The starting design is a 63-residue minibinder that lays its second and third helices against a helical patch of triosephosphate isomerase, a glycolytic enzyme, here from Actinomycetota. Every structure and every shift in binding described here comes from computation, not from measurement.

Target sequence: MTERVPVIAGNWKMHRDHLEAIQLVQKLAYHLQEDDYEGQEVVVCPPFVALRSVQTLLQSDKLPIHLGAQNCHSEDEGAFTGEISATMLARLDVRYVVVGHSERRELFGETDEIVNAKVAAVQRHKMRPILCVGEVLDQREAGQAVDVVVSQLQGSLAGIRVADPEELVVAYEPVWAIGTGKTATPQDAQDMCAAIRTELASLYDEQTAAGIRIQYGGSVKPGNVRELMSQPDIDGALVGGASLSSEDFALIVGHRR

Starting design: MTIPEQVVEKYKKMRLKDRKAFRWVLLDLVFDGKVDDDLRDALREIAQQIVVVEAARDESGDN

Predicted structure:
């Protein structure tokens, strides 16, 4: 079985303008070492307004950091005032696109059908979706966590082909842990990521599922990332608040040191 | 040329190592420095022009 290449992605959410983004990425790069890039993908996901600035910085300074986006619309173009298409992101050398983030599902009403269309749009333009799935606290306390996540995968991935397993990433977000400082135990996180991989094998096949990277998207910090990343079915992190500190994110990227 | 424009022209001629160091110091002053508002505004203007310079380098392949 081919060993999966970890993906550590920083989701900045609604933080940093185009100049602040340059500062953050420069400081991040200063803290990273050559070994941090070997056998691992480092991704930053700034807000739309900062994408061009970060793109030019990465190219100018020859940084082996990948650019991500936090969302896209499912249509390539049209009368969708305020929206950003996958076509636009591809022209900015965006490689990863976060889709179905819990904040969008809750605050903006994104359904599995909406997320499915976004996954398709991201793939159509040869970018890599980071598909977010996860249960809220009430669902977990009711013993429904696996069923909820399986249902989200089935809906979000309906009709989606995965020819190259490296081109789909799934992020498990225990919603009750996002932004709270609480996180799943490493065993609980592993159990959910293993259940996700089992469902991916059912949707596709065992070889494809073995190659798909699964991220943990709860509260990831320098103090817990090593134990999380030691789990057999955790292949990275989707880091929120800690990704806004160049020092903390660099320590998270540097979990193997 | 204005002072900011003169600084930007010197920046264009710097080697990559020096451009990195200059951007670091510049943005540190813009966001974290104890400078008065008039100076901060001038430094921010330089920073915004440098973004344009780096976008132009990227499009021409002169990095």
């Amino acid at each position: 079985m081919t060993e999966r290449v970890p993906v550590i992605a920083g989701n900045w959410k609604m933080h940093r303008d185009h100049l602040e983004a340059i500062q953050l990425v420069q400081k991040l790069a200063y803290h990273l070492q050559e070994d941090d890039y070997e056998g691992q993908e480092v991704v930053v996901c700034p807000p739309f307004v900062a994408l061009r600035s970060v793109q030019t910085l990465l190219q100018s300074d020859k940084l082996p950091i990948h650019l991500g986006a936090q969302n896209c619309h499912s249509e390539d173009e049209g009368a969708f005032t305020g929206e950003i298409s996958a076509t636009m992101l591809a022209r900015l050398d965006v490689r990863y696109v976060v889709v179905g983030h819990s904040e969008r599902r809750e605050l903006f009403g994104e359904t599995d059908e909406i997320v499915n269309a976004k996954v398709a749009a991201v793939q159509r333009h040869k970018m890599r979706p980071i598909l977010c799935v996860g249960e809220v606290l009430d669902q977990r306390e009711a013993g429904q966590a696996v069923d909820v996540v399986v249902s989200q995968l089935q809906g979000s991935l309906a009709g989606i082909r995965v020819a190259d397993p490296e081109e789909l990433v799934v992020a498990y977000e225990p919603v009750w842990a996002i932004g709270t400082g609480k996180t799943a135990t490493p065993q609980d996180a592993q159990d959910m990521c293993a259940a996700i991989r089992t469902e991916l094998a059912s949707l596709y096949d065992e070889q494809t599922a073995a190659g798909i990277r699964i991220q943990y998207g709860g509260s990831v910090k320098p103090g817990n990332v090593r134990e999380l990343m030691s789990q057999p079915d955790i292949d990275g992190a989707l880091v929120g608040g800690a990704s806004l500190s160049s020092e903390d994110f660099a320590l998270i990227v540097g979990h193997r040191r | 040329m204005t002072i900011p424009e003169q600084v930007v022209e010197k920046y264009k001629k710097m080697r990559l190592k020096d451009r990195k160091a200059f951007r670091w110091v510049l943005l540190d002053l813009v966001f974290d420095g104890k400078v008065d508002d008039d100076l901060r505004d001038a430094l921010r203007e330089i920073a915004q022009q440098i973004v344009v310079v780096e976008a132009a380098r990227d499009e021409s392949g002169d990095n």

On binder helix 2, W24 rests against target Q26, K27 and Y30, L27 against I22 and Q23, and F31 against L19, E20 and Q23. Around them, binder K20 and R23 reach target D61, while D32 engages target Q23 and K27. On helix 3, A47 and Q48 cover target L19, E54 hydrogen-bonds to target S60, and D58 and E59 form salt bridges with target R52. Each design is built on, and compared with, the best one so far, called the parent sequence.

After L16Y and F31Y, both in helix 2, the binder is predicted to match the parent sequence in affinity. L16 only grazes target S60 and D61, whereas tyrosine lies against both and hydrogen-bonds to the S60 backbone and to D61. Y31 keeps the same neighbours as the phenylalanine. The added bonds bring no evident benefit, though the two changes could offset each other. Neither is kept.

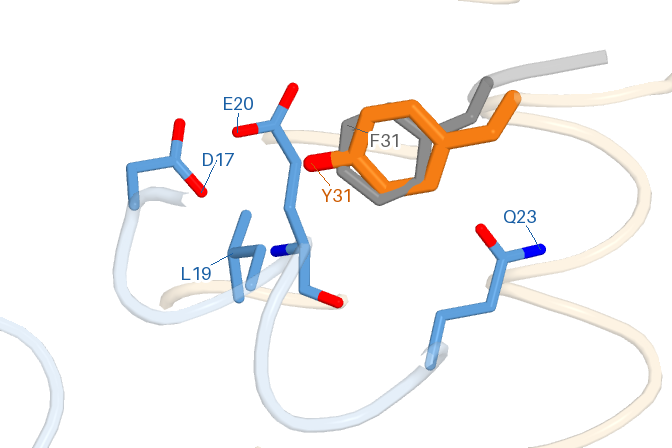
F31Y beside target D17, L19, E20 and Q23, with the old side chain in gray, the new one in orange and target residues in blue. Each close-up shows one of several predicted models, with close polar atoms joined by dashes; the text follows the consensus of the predictions, so the two can differ.

The next design combines R19K, R44Q and Q48F, and its modelled binding is weaker than that of the parent sequence. Beforehand, binder R19 brushes target S60, R44 brushes target D17 and L19, and Q48 sits against L19. The variant cannot be placed reliably on the target, so there are no new contacts to explain the loss or assign it to one change. The parent sequence stands.

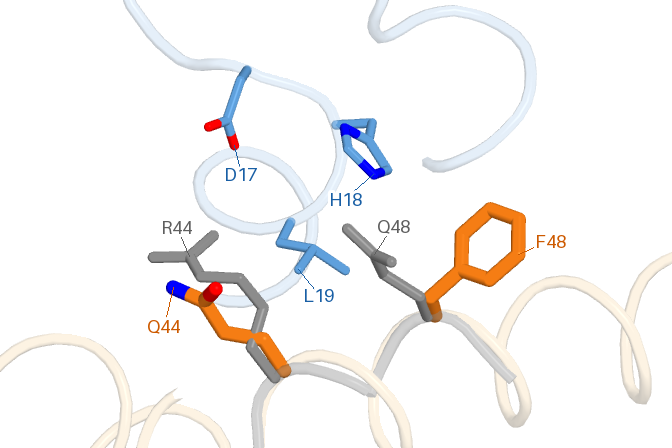
Q48F and R44Q with target D17, H18 and L19.

The Q48E variant should bind the target more tightly than the parent sequence. On helix 3, glutamate preserves the glutamine's contact with target L19, and also leans against H18 and hydrogen-bonds to it. A carboxylate is a good partner for a histidine ring NH, which probably accounts for the gain from so small a change in shape. Q48E is carried forward.

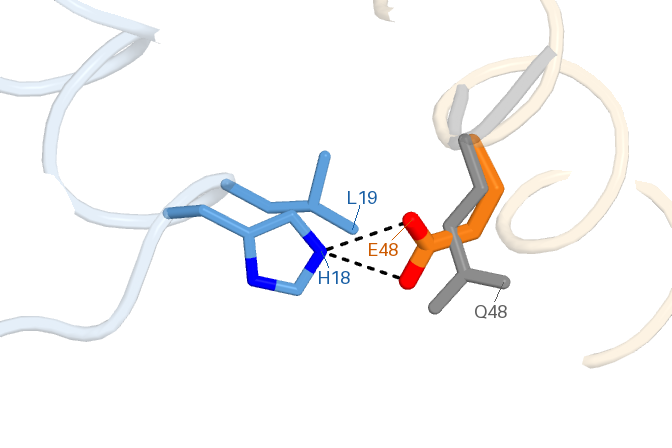
Q48E with target H18 and L19.

With L16H and D58N, the binder is expected to show a large gain in affinity over the parent sequence. Histidine replaces the leucine's glancing contact with hydrogen bonds to the target's S60 backbone and D61. Near the end of helix 3, position 58 gives up its salt bridge to target R52, and the asparagine instead hydrogen-bonds to the T56 backbone and to Q59 and S60. Binder V51 also comes to rest against target I22.

An amide can donate hydrogen bonds as well as accept them, which may suit this polar stretch better than a carboxylate. This design alone cannot divide the credit, and the earlier tyrosine at 16 makes similar bonds with no net gain. Both changes enter the parent sequence.

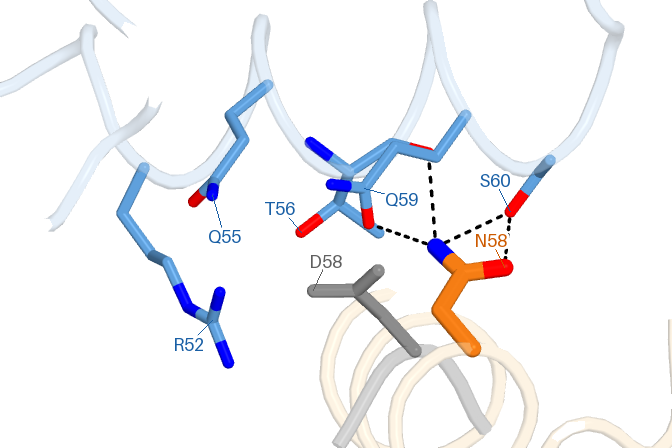
D58N with target R52, Q55, T56, Q59 and S60.

For D41E, computed binding is on par with that of the parent sequence. Neither acid at this helix 3 position holds a lasting contact with the target, so the extra methylene has little to act on. D41 stays.

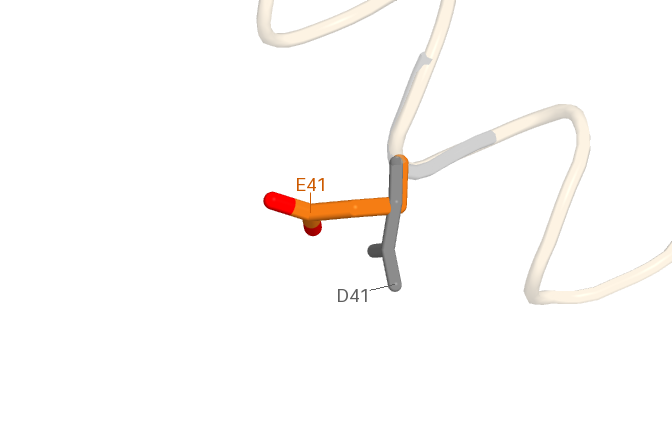
D41E, with no target residue near enough to be drawn.

The S60A variant should likewise bind about as well as the parent sequence. The binder's S60, at the tail of helix 3, makes no consistent contact with the target, and neither does alanine. Its hydroxyl appears dispensable, but the change is not adopted.

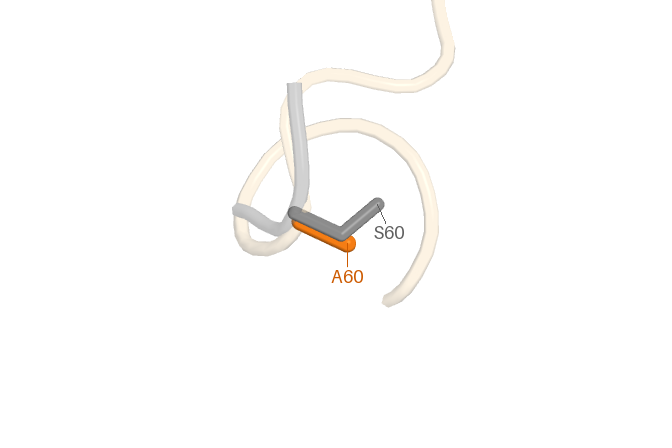
Binder S60A, with no target residue within drawing range.

After R23T, V25I and V51L, the binder is predicted to gain affinity over the parent sequence. Binder R23 had a hydrogen bond to target Q26 and a salt bridge to D61, while threonine only skims I22 and Q26. Position 25 stays out of the interface. On helix 3, V51 touched target I22, and the longer leucine lies against S53 and T56 instead.

Elsewhere, binder K20 and W24 gain backbone hydrogen bonds with target Q26, and D28 gains a hydrogen bond to Q23. The shorter residue at 23 may let helix 2 settle differently, or the leucine may fill its space better, but the effects are not separated. All three changes are carried forward.

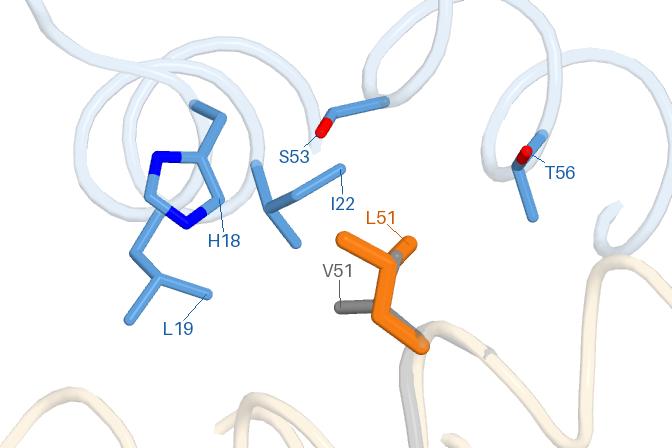
V51L with target H18, L19, I22, S53 and T56.

L27I gives a design whose modelled binding is weaker than that of the parent sequence. Isoleucine meets the same target residues, I22 and Q23, yet binder H16 loses its hold on D61 and K20 loses its backbone bond with Q26. Branching closer to the main chain may disturb the seating of helix 2, with effects several turns away. Leucine is retained.

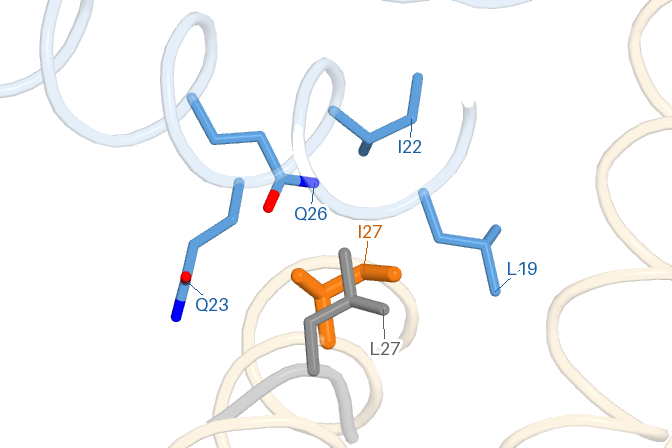
L27I with target L19, I22, Q23 and Q26.

A variant carrying K20N, F31Q and E48M should bind far less tightly than the parent sequence. The changes remove the lysine beside target Q26 and D61, the ring over L19, E20 and Q23, and the carboxylate bonded to H18. No dependable bound arrangement emerges. Disturbing several anchors together is a plausible cause, although their shares are unknown, and the design is dropped.

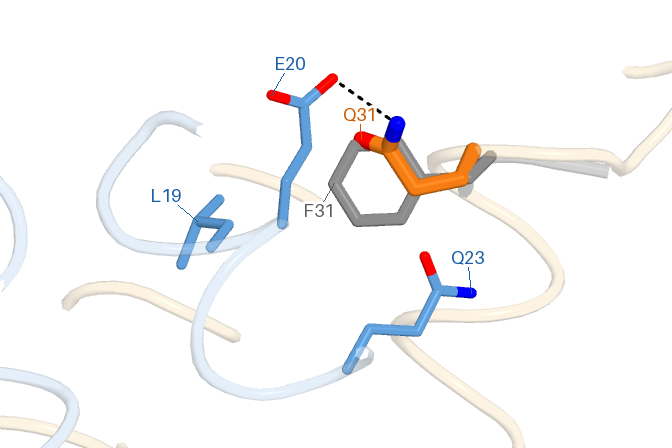
F31Q with target L19, E20 and Q23.

After A21R, predicted affinity is level with the parent sequence. Position 21 is on helix 2, but even the long arginine finds no stable partner on the target, just as alanine finds none. A21 remains.

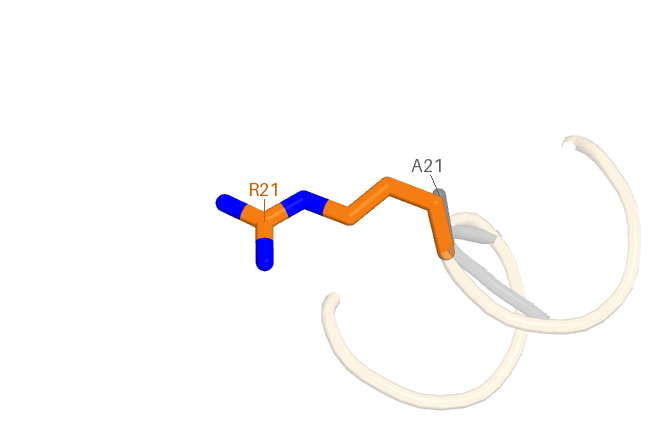
A21R, with no target residue close enough to appear.

For the helix 3 combination L51H, E54N and E59Y, computed binding is much weaker than that of the parent sequence. Histidine keeps the leucine's contacts with target S53 and T56 and adds a hydrogen bond to S53. However, N54 loses the glutamate's bond to target S60 and merely brushes T56, and Y59 leaves R52 without a replacement contact. Binder D28 also loses its bond to Q23. Removing both acids may be the main cost, but a polar ring at 51 could contribute too. None of the changes is kept.

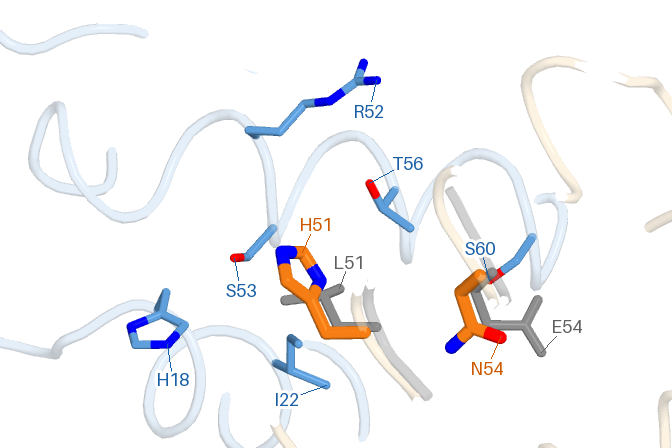
L51H and E54N with target H18, I22, R52, S53, T56 and S60.

The N58S variant should bind far less tightly than the parent sequence. Asparagine lies along target Q59 while bonding to the T56 backbone and S60, whereas serine manages only a hydrogen bond to Q59. Being polar is apparently insufficient here: the hydroxyl probably lacks the reach to link these partners. N58 stays.

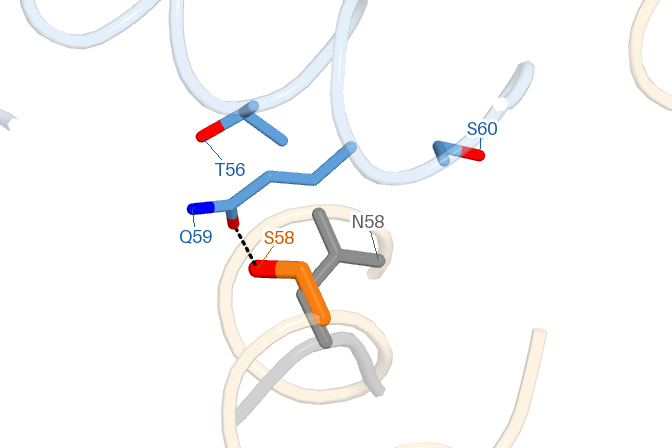
N58S with target T56, Q59 and S60.

With E59D, the binder is expected to hold the same affinity as the parent sequence. The shorter acid still forms the salt bridge with target R52, perhaps because the flexible arginine can accommodate either length. The parent sequence keeps E59.

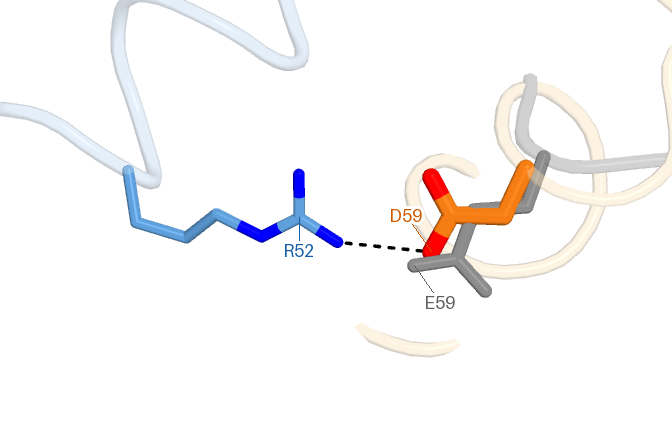
E59D with target R52.

The design with F31S, A47I and E59D has modelled binding far below that of the parent sequence. Serine trades the ring's broad contact with target L19, E20 and Q23 for a hydrogen bond to Q23. I47, although larger than alanine, only grazes L19, and D59 still pairs with R52. Binder L27 and R44 now rest against L19, but the K20 and W24 backbone bonds with Q26 disappear, as does L51's contact with S53.

Since E59D alone makes little difference, suspicion falls on the lost ring, the added bulk at 47, or both. The design is set aside.

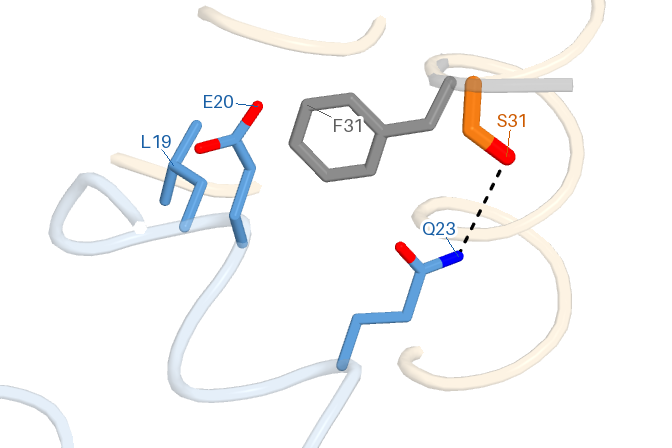
F31S with target L19, E20 and Q23.

The N58D variant, which restores the starting residue, should bind much less tightly than the parent sequence. The salt bridge with target R52 returns, but the contacts with T56, Q59 and S60 go. Binder D28 also loses Q23, and L51 loses S53. Aspartate is nearly the same shape as asparagine, so the result points to the amide's chemistry, since a carboxylate cannot donate to a backbone carbonyl. It also suggests that D58N supplied at least part of the earlier gain. Asparagine is retained.

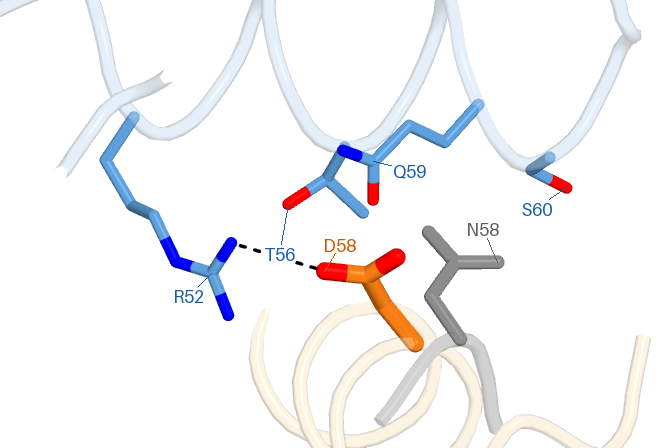
N58D with target R52, T56, Q59 and S60.

After R44I, N58M and E59Q, the prediction is a large loss in affinity relative to the parent sequence. Position 44 is at the fringe of target L19 with either residue. Methionine lies against target Q55 and Q59 without the asparagine's hydrogen bonds, Q59 of the binder trades the R52 salt bridge for a faint contact, and L51 slips off S53. The loss fits the other replacements of N58, though the missing charge at 59 may add to it. The parent sequence is unchanged.

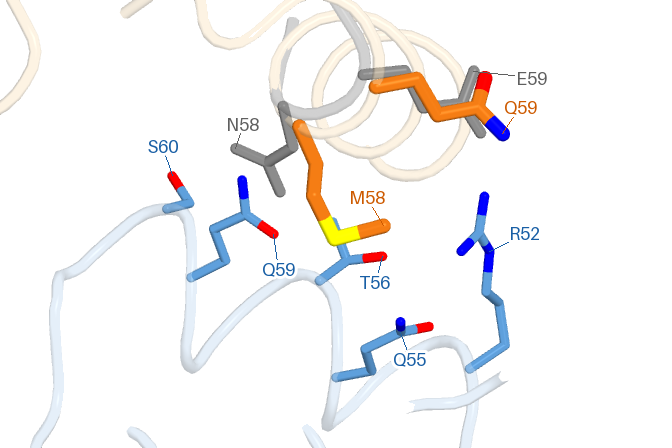
N58M and E59Q with target R52, Q55, T56, Q59 and S60.

For E48D, computed binding is comparable to that of the parent sequence. Aspartate keeps the hydrogen bond to target H18 while giving up the glutamate's snug fit against H18 and L19. This suggests that the carboxylate's bond matters more than side-chain length. E48 stays.

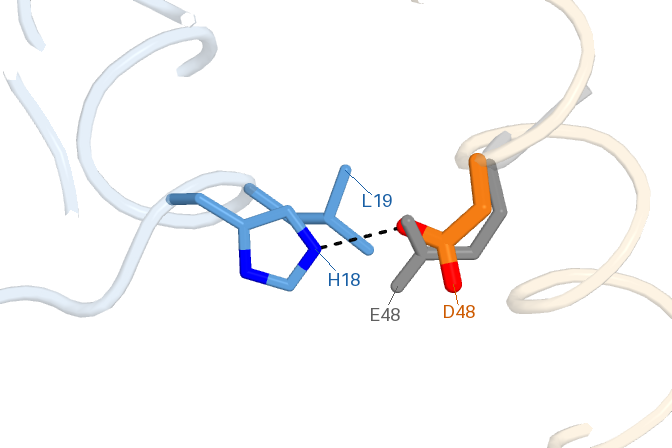
E48D with target H18 and L19.

A variant with K17E and E45D should bind as well as the parent sequence. Neither position, on helices 2 and 3 respectively, engages the target consistently before or after, which probably explains why even a charge reversal passes unnoticed. Neither change is adopted.

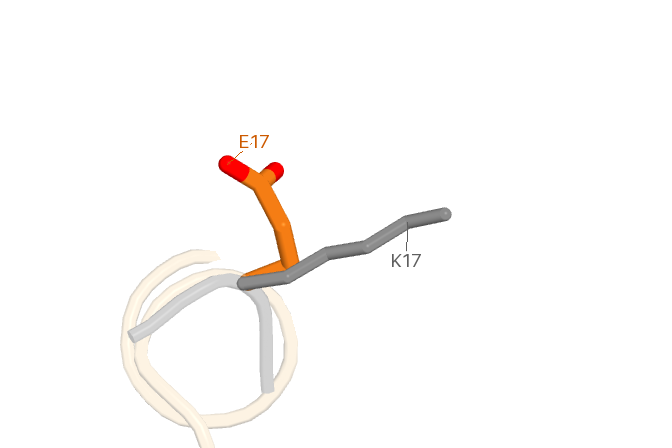
K17E, with no target residue near enough to show.

The best design overall carries L16H, R23T, V25I, Q48E, V51L and D58N. Its interface is modelled with confidence, and it is predicted to bind far better than the starting design.

Final design: MTIPEQVVEKYKKMRHKDRKAFTWILLDLVFDGKVDDDLRDALREIAEQILVVEAARNESGDN

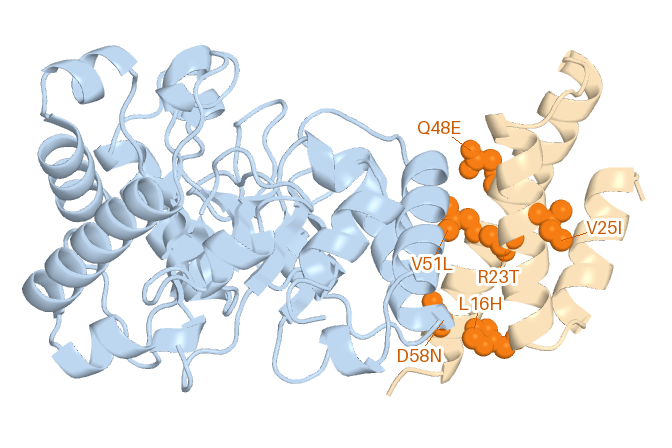
The whole final complex, with the target in pale blue, the binder in pale orange and the side chains that differ from the start as orange spheres.

The predictions favor a binder with a largely hydrophobic helix 2 face and well-matched polar groups around it. That face uses W24 against target Q26, K27 and Y30, leucine rather than isoleucine at 27 against I22 and Q23, and an aromatic ring at 31 over L19, E20 and Q23. Binder H16 and K20 meet target D61, and D28 pairs with Q23 and K27, the partners D32 has at the start. W24 and D28 are never varied, and positions 16, 20 and 31 change only alongside others, so their individual requirements are less certain.

On helix 3, the clearest predicted preferences are asparagine at 58, for target T56, Q59 and S60, and an acid of either length at 48, for H18. The models also support keeping A47 small beside L19, leucine at 51 against S53 and T56, E54 for target S60, and an acid at 59 for R52, though this evidence comes mostly from combined changes. They argue against replacing N58, even to gain a salt bridge, and against designs that put a small or polar residue at 31 or remove the acids at 54 and 59. The changes tried away from the interface, at binder positions 17, 21, 41, 45 and 60, offer no predicted gain.